# A minibinder against a transglutaminase-like protein

The target was a transglutaminase-like domain-containing protein from Candidatus Caccovicinus merdipullorum.

Target sequence: MPFLYPNQYVNFNADSKTVKKAIEVTKSTSDDLKKVELVYDYTVDTLTYDKVKAANVQSGYVPNVDAVLASKKGICFDYASVMTTMLRSQNIPCKLVVGYTGNVYHAWINVYTPESGWVDGMIFFDGKKWQLMDPTYASSGKKSESIMKYIGDSSNYTAKYAY

Starting binder: SERAKIEREMEEIKAETREELREARRALSSGNLADAIADAKYLAFLLPVFLYIYKKFVAAVAAEGGDSAAVREELREYRELKREFRELRRRL

Backbone model:
């Protein structure tokens, strides 16, 4: 199954602090759907947007997930990379996706479920459906009904690359 | 009602967009370029959100028999906020 292993943008191993955190965050359940929810909630609640990095980041930037968790700050690529790392380390296939929402260059994730395959067009677990995961805008707009409605609709997102 | 829910969502995103515009302008005036760039990036996201909710408003109004005055007023407000964002962007 592709999208289960480390690469340069999702770079982890068994000693990574992010992997150890993933074990801690998901230890209460053996249900993959619940693990995704726990990892998403952790990421959204833990990270805040890194304005300084966003203003200064250069092309070729590569996330360092342990550093991101230590600082608790990141840009969209960092949010997506942290989530992808945690989910893949728990044997849950997860794409790190780069593309656009509107005219905004952005990064998010898609997750795989055995029941539905790759979940396209959905962003939150609300009982029986999987959603496209945009942890960056969920973190910044977590109480806004309009933002949550927007990020819950995959037609607002255009994928260009998946890692 | 569905229309009333969407109107509340539009007021919410308008208020958020206006607040972010104010924050961006303050950042520029104080020479805090990193904050101004971050605010502009977030504004570039908020405007598509407003337009998305506006389109749902148009559909909800049509389902209730139409209300062209309400639709025109909300579109005018969107265009005004978009113009203010373009003005801000030119200063960056």
């Amino acid at each position: 199954m592709p999208f289960l292993y480390p690469n340069q943008y999702v770079n982890f191993n068994a000693d990574s602090k992010t992997v150890k955190k993933a074990i801690e965050v998901t230890k209460s359940t053996s249900d993959d759907l619940k693990k995704v929810e726990l990892v998403y909630d952790y990421t959204v609640d833990t990270l805040t947007y890194d304005k300084v990095k966003a203003a200064n980041v250069q092309s070729g930037y590569v996330p360092n997930v342990d550093a991101v968790l230590a600082s608790k700050k990141g840009i969209c690529f960092d949010y997506a990379s942290v989530m992808t790392t945690m989910l893949r380390s728990q044997n849950i296939p997860c794409k790190l996706v780069v593309g656009y929402t509107g005219n905004v260059y952005h990064a998010w994730i898609n997750v795989y479920t055995p029941e539905s395959g790759w979940v396209d067009g959905m962003i939150f677990f609300d009982g029986k459906k999987w959603q496209l995961m945009d942890p960056t805008y969920a973190s910044s707009g977590k109480k806004s009904e309009s933002i949550m409605k927007y990020i819950g609709d995959s037609s607002n997102y255009t994928a260009k690359y998946a890692y | 009602s569905e229309r009333a829910k969407i109107e509340r969502e539009m007021e919410e995103i308008k208020a958020e967009t206006r607040e972010e515009l104010r924050e961006a302008r303050r950042a520029l005036s104080s020479g805090n370029l990193a904050d101004a760039i971050a605010d502009a990036k977030y504004l570039a996201f908020l405007l598509p959100v407003f337009l998305y909710i506006y389109k749902k408003f148009v559909a909800a109004v049509a389902a209730e028999g139409g209300d062209s005055a309400a639709v025109r007023e909300e579109l005018r407000e969107y265009r005004e906020l978009k113009r203010e964002f373009r003005e801000l962007r030119r200063r960056l």

All structures and binding outcomes described here were computed, not measured.

## The middle of helix 2 and the start of helix 1

The first mutant had isoleucine in place of Val49, a residue on the binder's helix 2 that rested against target Ser146, Ile147 and Tyr150. With this change, predicted binding appeared greatly diminished relative to the parent, here the starting design. No reliable bound arrangement emerged, suggesting little room for an extra methyl group.

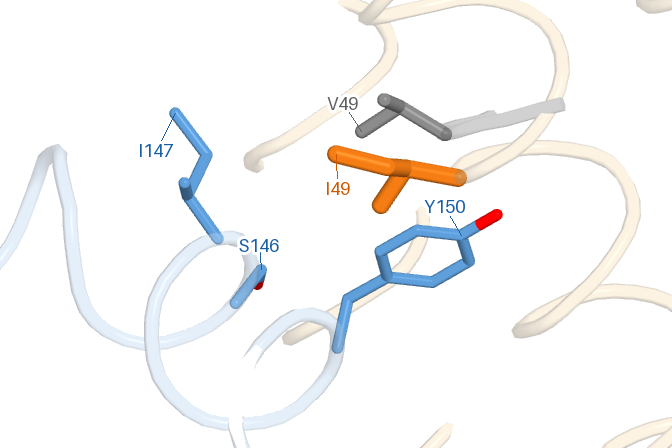
Isoleucine (orange, new) in place of binder Val49 (gray, old), with target Ser146, Ile147 and Tyr150 (blue). Throughout, dashed lines are the polar contacts of just the one model drawn; only those that persist from model to model count as bonds in the text.

Aspartate in place of Leu46 altered a helix 2 contact with target Ile147. Set against the parent, this mutant was far inferior in computed binding. It could not be placed on the target with confidence, probably because a carboxylate is costly to bury against a hydrocarbon side chain.

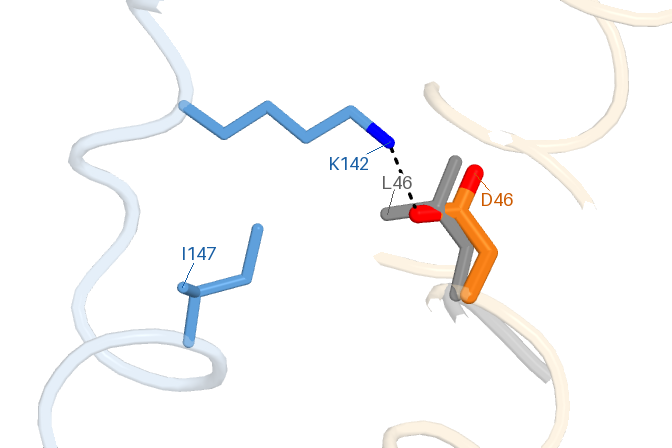
Aspartate in place of binder Leu46, with target Lys142 and Ile147.

On helix 1, phenylalanine went in place of Glu9, which formed a salt bridge with target Lys149 but lay near the like-charged Glu145. So changed, the binder was predicted to bind less strongly. The ring lay against target Glu145, and the residue's backbone hydrogen-bonded to Ser146, apparently too little to repay the lost salt bridge.

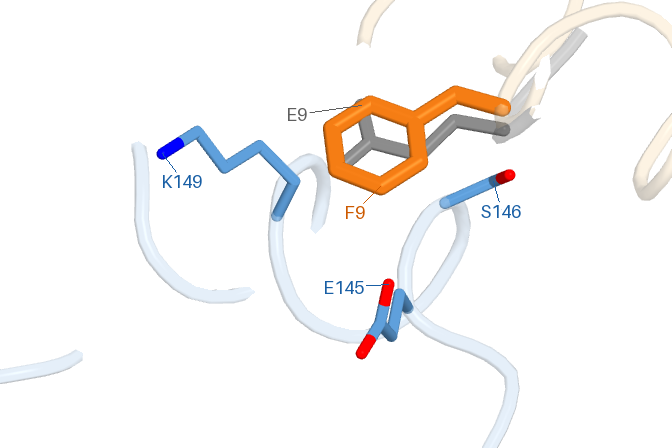
Phenylalanine in place of binder Glu9, with target Glu145, Ser146 and Lys149.

Tyrosine in place of Phe45 added a hydroxyl to a helix 2 ring nestled among target Tyr137, Ile147 and Tyr150. Under this change, predicted affinity moved sharply downward. The binding mode became uncertain, perhaps because the hydroxyl found neither space nor a hydrogen-bond partner.

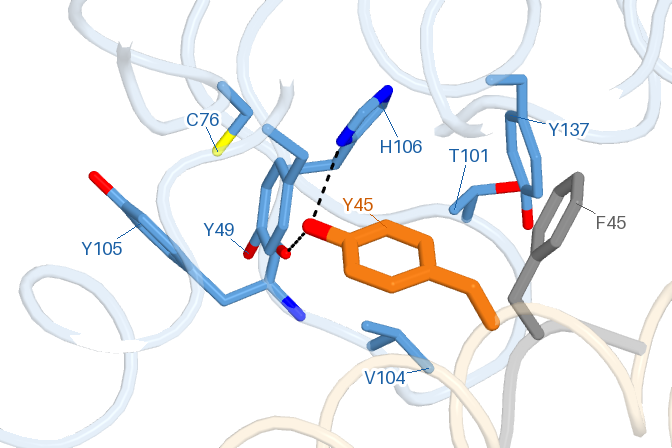
Tyrosine in place of binder Phe45, with target residues including Val104, His106 and Tyr137.

Isoleucine in place of Glu9 put a branched hydrocarbon where the binder had paired with target Lys149. In predicted binding, this made the mutant far inferior to the parent. The binder shifted, bringing Ile9 against target Tyr150 and taking its own Lys56 off target Lys149. Both hydrophobic replacements had given up the salt bridge, which suggests that the charge was useful.

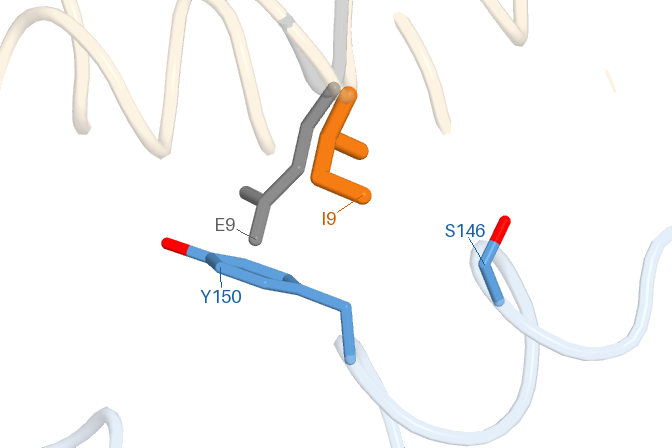
Isoleucine in place of binder Glu9, with the parent laid onto the new pose beside target Ser146 and Tyr150.

Methionine in place of Phe45 offered a flexible chain to target Tyr137, Ile147 and Tyr150. In its presence, modelled binding appeared much diminished. No dependable complex was predicted, so the ring's flat shape probably mattered as well as its hydrophobicity.

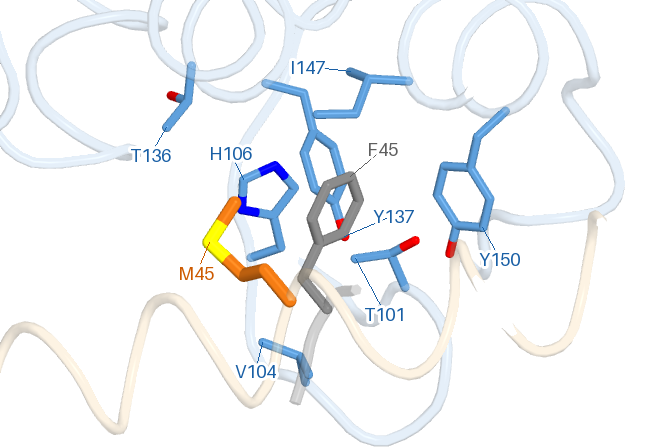
Methionine in place of binder Phe45, with target residues including Tyr137, Ile147 and Tyr150.

## Helix 1 beside target Ser144 to Ile147

The next mutant carried isoleucine in place of Glu16, which only grazed target Ser144 and Ile147. Compared with the parent, its predicted binding was superior, and it became the new parent. Ile16 touched the same residues just as lightly, while binder Tyr42 gained contact with target Ser140. These contacts explain little, though removing a charge near the nonpolar target Ile147 may have helped.

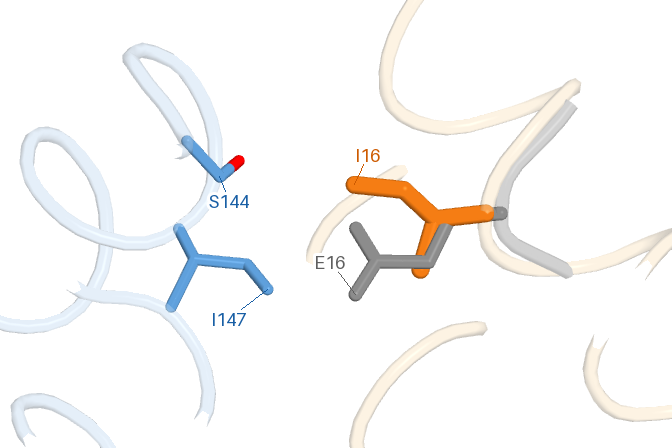
Isoleucine in place of binder Glu16, with target Ser144 and Ile147.

Valine in place of Ile13 shortened a side chain that brushed target Ser146 and Ile147. This binder was expected to bind less strongly than its Ile16 parent. Val13 no longer reached Ile147, and the backbone of binder Glu9 lost a hydrogen bond to target Ser146. Even light contact may have helped seat helix 1.

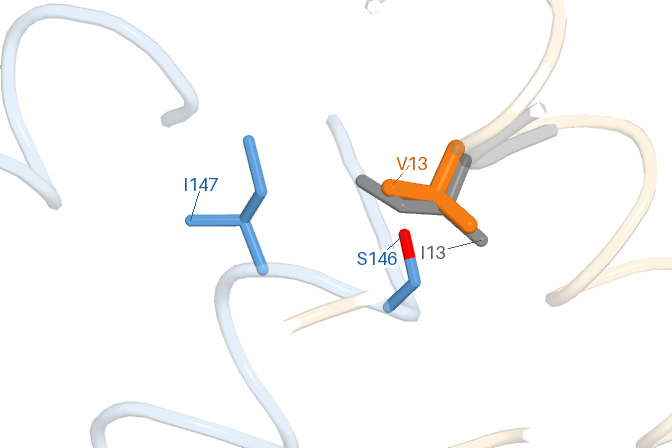
Valine in place of binder Ile13, with target Ser146 and Ile147.

Arginine in place of Ile13 brought a long, charged side chain to the same spot beside target Ser146 and Ile147. Computed affinity fell steeply. The binder had no trustworthy placement, plausibly because arginine was too large and polar for the space.

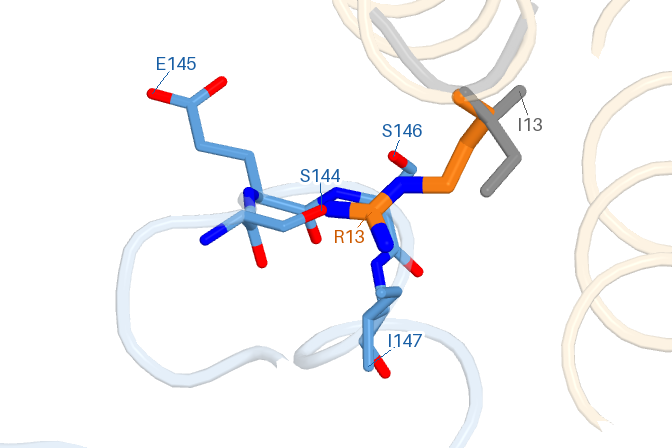
Arginine in place of binder Ile13, laid onto the parent's pose beside target Ser144 to Ile147.

Lysine in place of Glu12 reversed the charge of a residue that hydrogen-bonded to target Ser144 and Ser146 and to the backbone of Glu145 and Ser146. The change made the binder far inferior to the parent in modelled binding. Lys12 found no lasting partner, and binder Glu9 traded its salt bridge with target Lys149 for new hydrogen bonds to Ser146. Glutamate had probably capped the start of the target helix by accepting hydrogen bonds, which a lysine side chain cannot do.

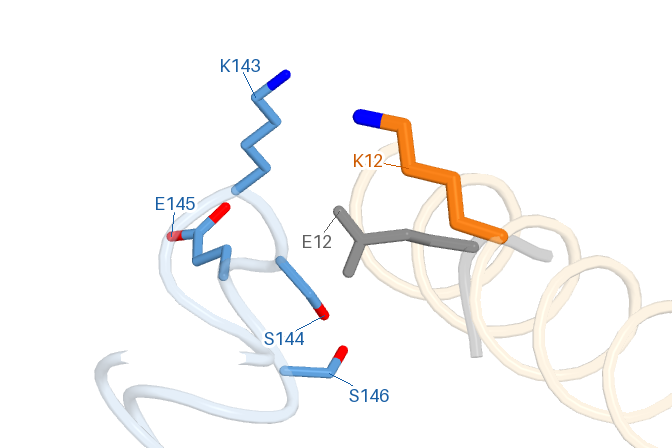
Lysine in place of binder Glu12, with target Lys143 to Ser146.

## Helix 2 around target Tyr150 and the Thr101 loop

Serine in place of Val49 set a small polar group where valine had met target Ser146, Ile147 and Tyr150. With serine present, predicted binding appeared greatly reduced. Only the Tyr150 contact remained at this position. Elsewhere, binder Ala38 and Asp39 left target Lys51, while binder Glu20, Glu23 and Asp39 formed salt bridges with target Lys128. Together with the isoleucine result, this points to a nonpolar site closely fitted to valine.

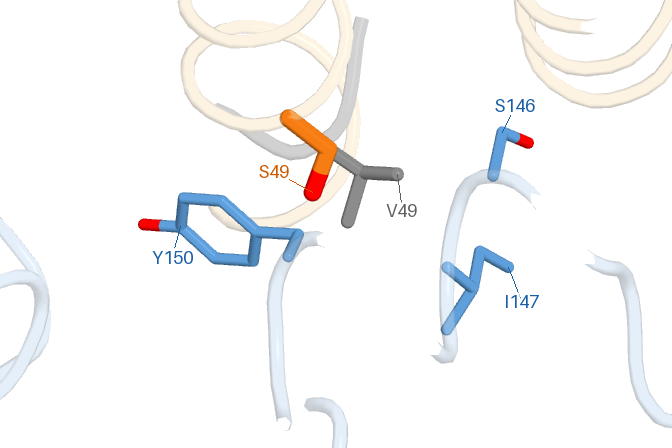
Serine in place of binder Val49, with target Ser146, Ile147 and Tyr150.

Asparagine went in place of Pro48, which leaned on target Tyr150. Set against the parent, this mutant proved superior in computed binding and was carried forward, keeping Ile16. Asn48 preserved the Tyr150 contact and hydrogen-bonded to target Asn103 and the backbone of Thr101. Binder Lys41 also reached target Val104 and the backbone of Tyr105. The amide likely anchored the binder to this loop, and removing proline may also have eased helix 2.

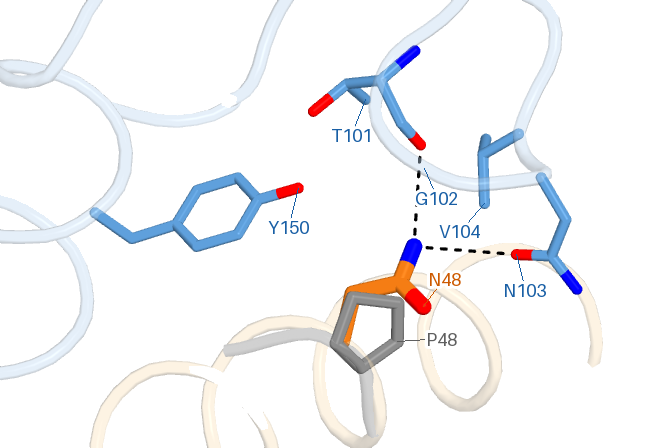
Asparagine in place of binder Pro48, with target Thr101 to Val104 and Tyr150.

Glutamine in place of Lys41 changed the residue now touching target Val104 and Tyr105. The mutant was predicted to bind about as strongly as the parent, which was retained. Gln41 merely skimmed target Tyr49 and Ala54, and binder Asp35 came away from target Lys51. The lysine's loop contacts therefore seemed dispensable.

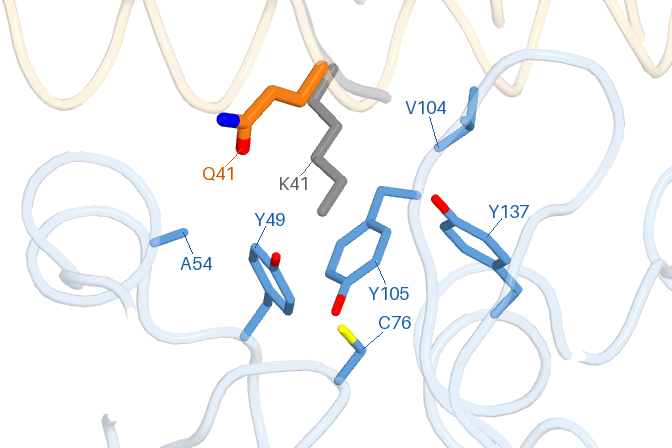
Glutamine in place of binder Lys41, with target residues including Tyr49, Ala54, Val104 and Tyr105.

Methionine in place of Phe45 came up again, now in a parent whose ring touched target Ile151 as well as Tyr137, Ile147 and Tyr150. Under this change, expected affinity moved downward. Met45 held the two tyrosines but neither isoleucine, so it presumably filled the site less completely.

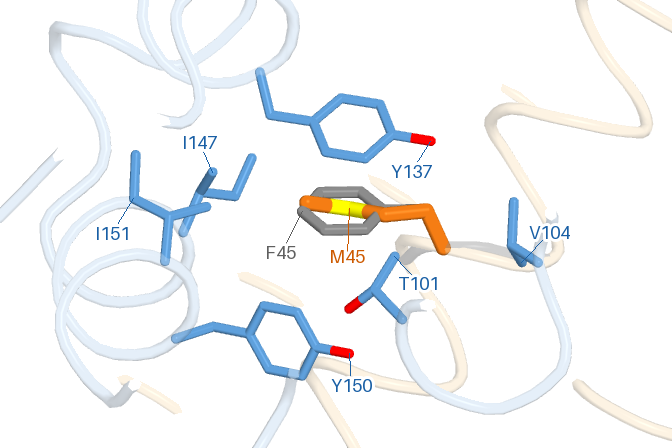
Methionine in place of binder Phe45, with target residues including Tyr137, Ile147, Tyr150 and Ile151.

Aspartate in place of Asn48 put a charge on the residue linking target Thr101, Asn103 and Tyr150. This left the binder inferior to the parent in predicted binding. Asp48 still met Asn103 and Tyr150 but lost the Thr101 backbone bond, and binder Lys41 lost its loop contacts. Asparagine had probably donated a hydrogen bond to a backbone carbonyl, something a carboxylate cannot do.

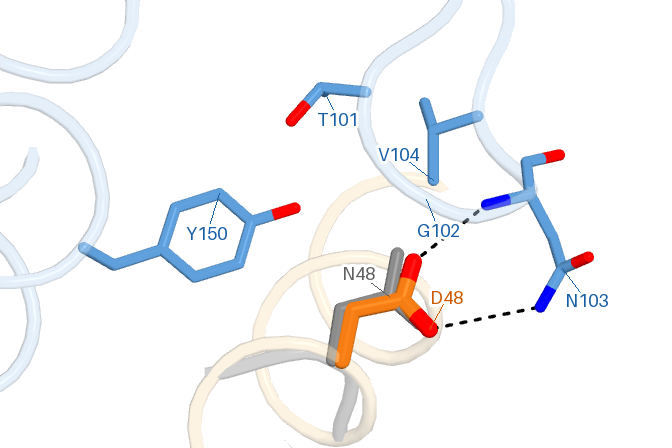
Aspartate in place of binder Asn48, with target Thr101 to Val104 and Tyr150.

## The margins of the interface

Phenylalanine went in place of Leu47, a helix 2 residue without persistent target contact. In its presence, modelled binding appeared essentially unaffected, and the change was not kept. Binder Lys41 lost its bond to target Tyr105, but Phe47 itself stayed clear of the target, which probably explains the tolerance.

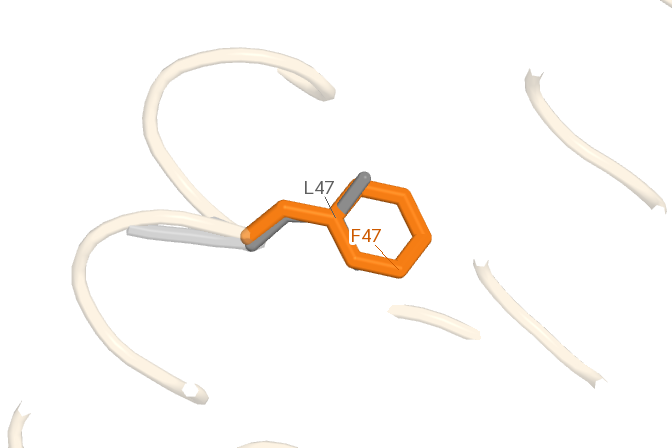
Phenylalanine in place of binder Leu47, with no target residue near enough to show.

Serine in place of Ala34 added a hydroxyl early in helix 2, in glancing contact with target Lys51, Val52 and Ala55. Its computed binding was practically indistinguishable from that of the parent, which stayed unchanged. Ser34 additionally brushed target Asn56, but these contacts were apparently too light to matter.

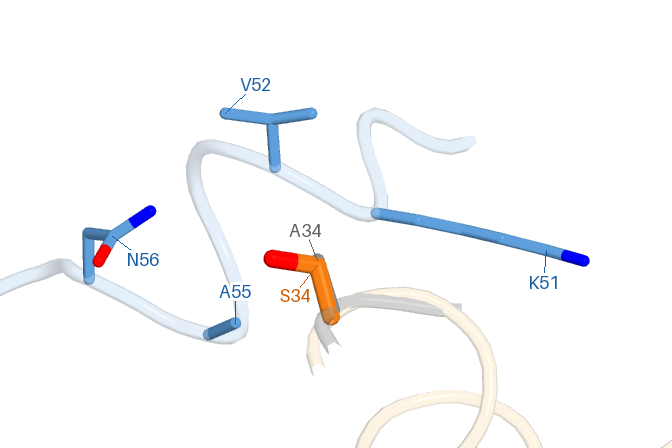
Serine in place of binder Ala34, with target Lys51, Val52, Ala55 and Asn56.

On helix 1, tyrosine in place of Ile13 put a ring where isoleucine had just reached target Ser146 and Ile147. So changed, the binder was predicted to bind far less strongly. Tyr13 pressed against both, but binder Glu12 lost its hydrogen bonds to target Ser146, and Lys41 its bond to target Tyr105. The added bulk probably displaced the neighbouring Glu12.

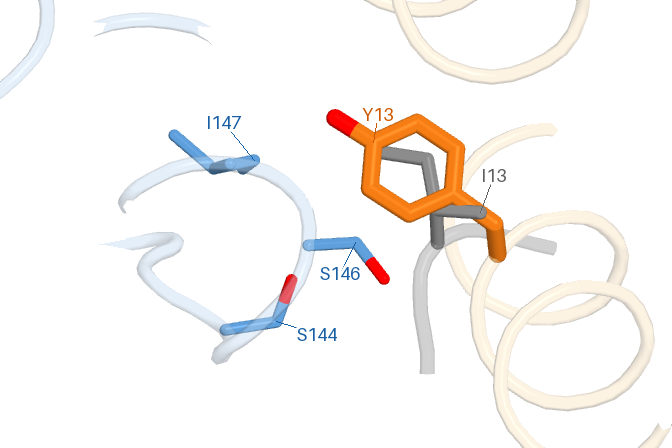
Tyrosine in place of binder Ile13, with target Ser144, Ser146 and Ile147.

## The whole interface

The best design carried isoleucine in place of Glu16 and asparagine in place of Pro48. Its predicted binding was far better than the starting design's, and its interface was modelled with confidence.

Final binder: SERAKIEREMEEIKAITREELREARRALSSGNLADAIADAKYLAFLLNVFLYIYKKFVAAVAAEGGDSAAVREELREYRELKREFRELRRRL

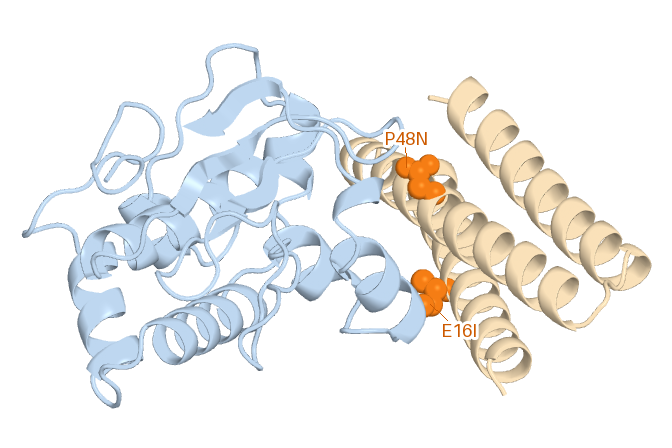
The final complex, with the target pale blue, the binder pale orange and the changed side chains, Ile16 and Asn48, as orange spheres.

The predictions favor a closely fitted nonpolar core on binder helix 2, facing target Tyr137, Ile147 and Tyr150: phenylalanine at 45, leucine at 46 and valine at 49. Beside it, they favor a neutral amide at 48 that can hydrogen-bond to the target's Thr101 loop. On helix 1, they favor glutamate at 12 for target Ser144 to Ser146, glutamate at 9 for target Lys149, and isoleucine at 13 and 16. Binder positions 34, 41 and 47 each tolerated the one change tried.

The same predictions argue against adding polarity to the core or reshaping its side chains, replacing the acids at 9 and 12, putting a carboxylate at 48, or making position 13 either smaller or bulkier.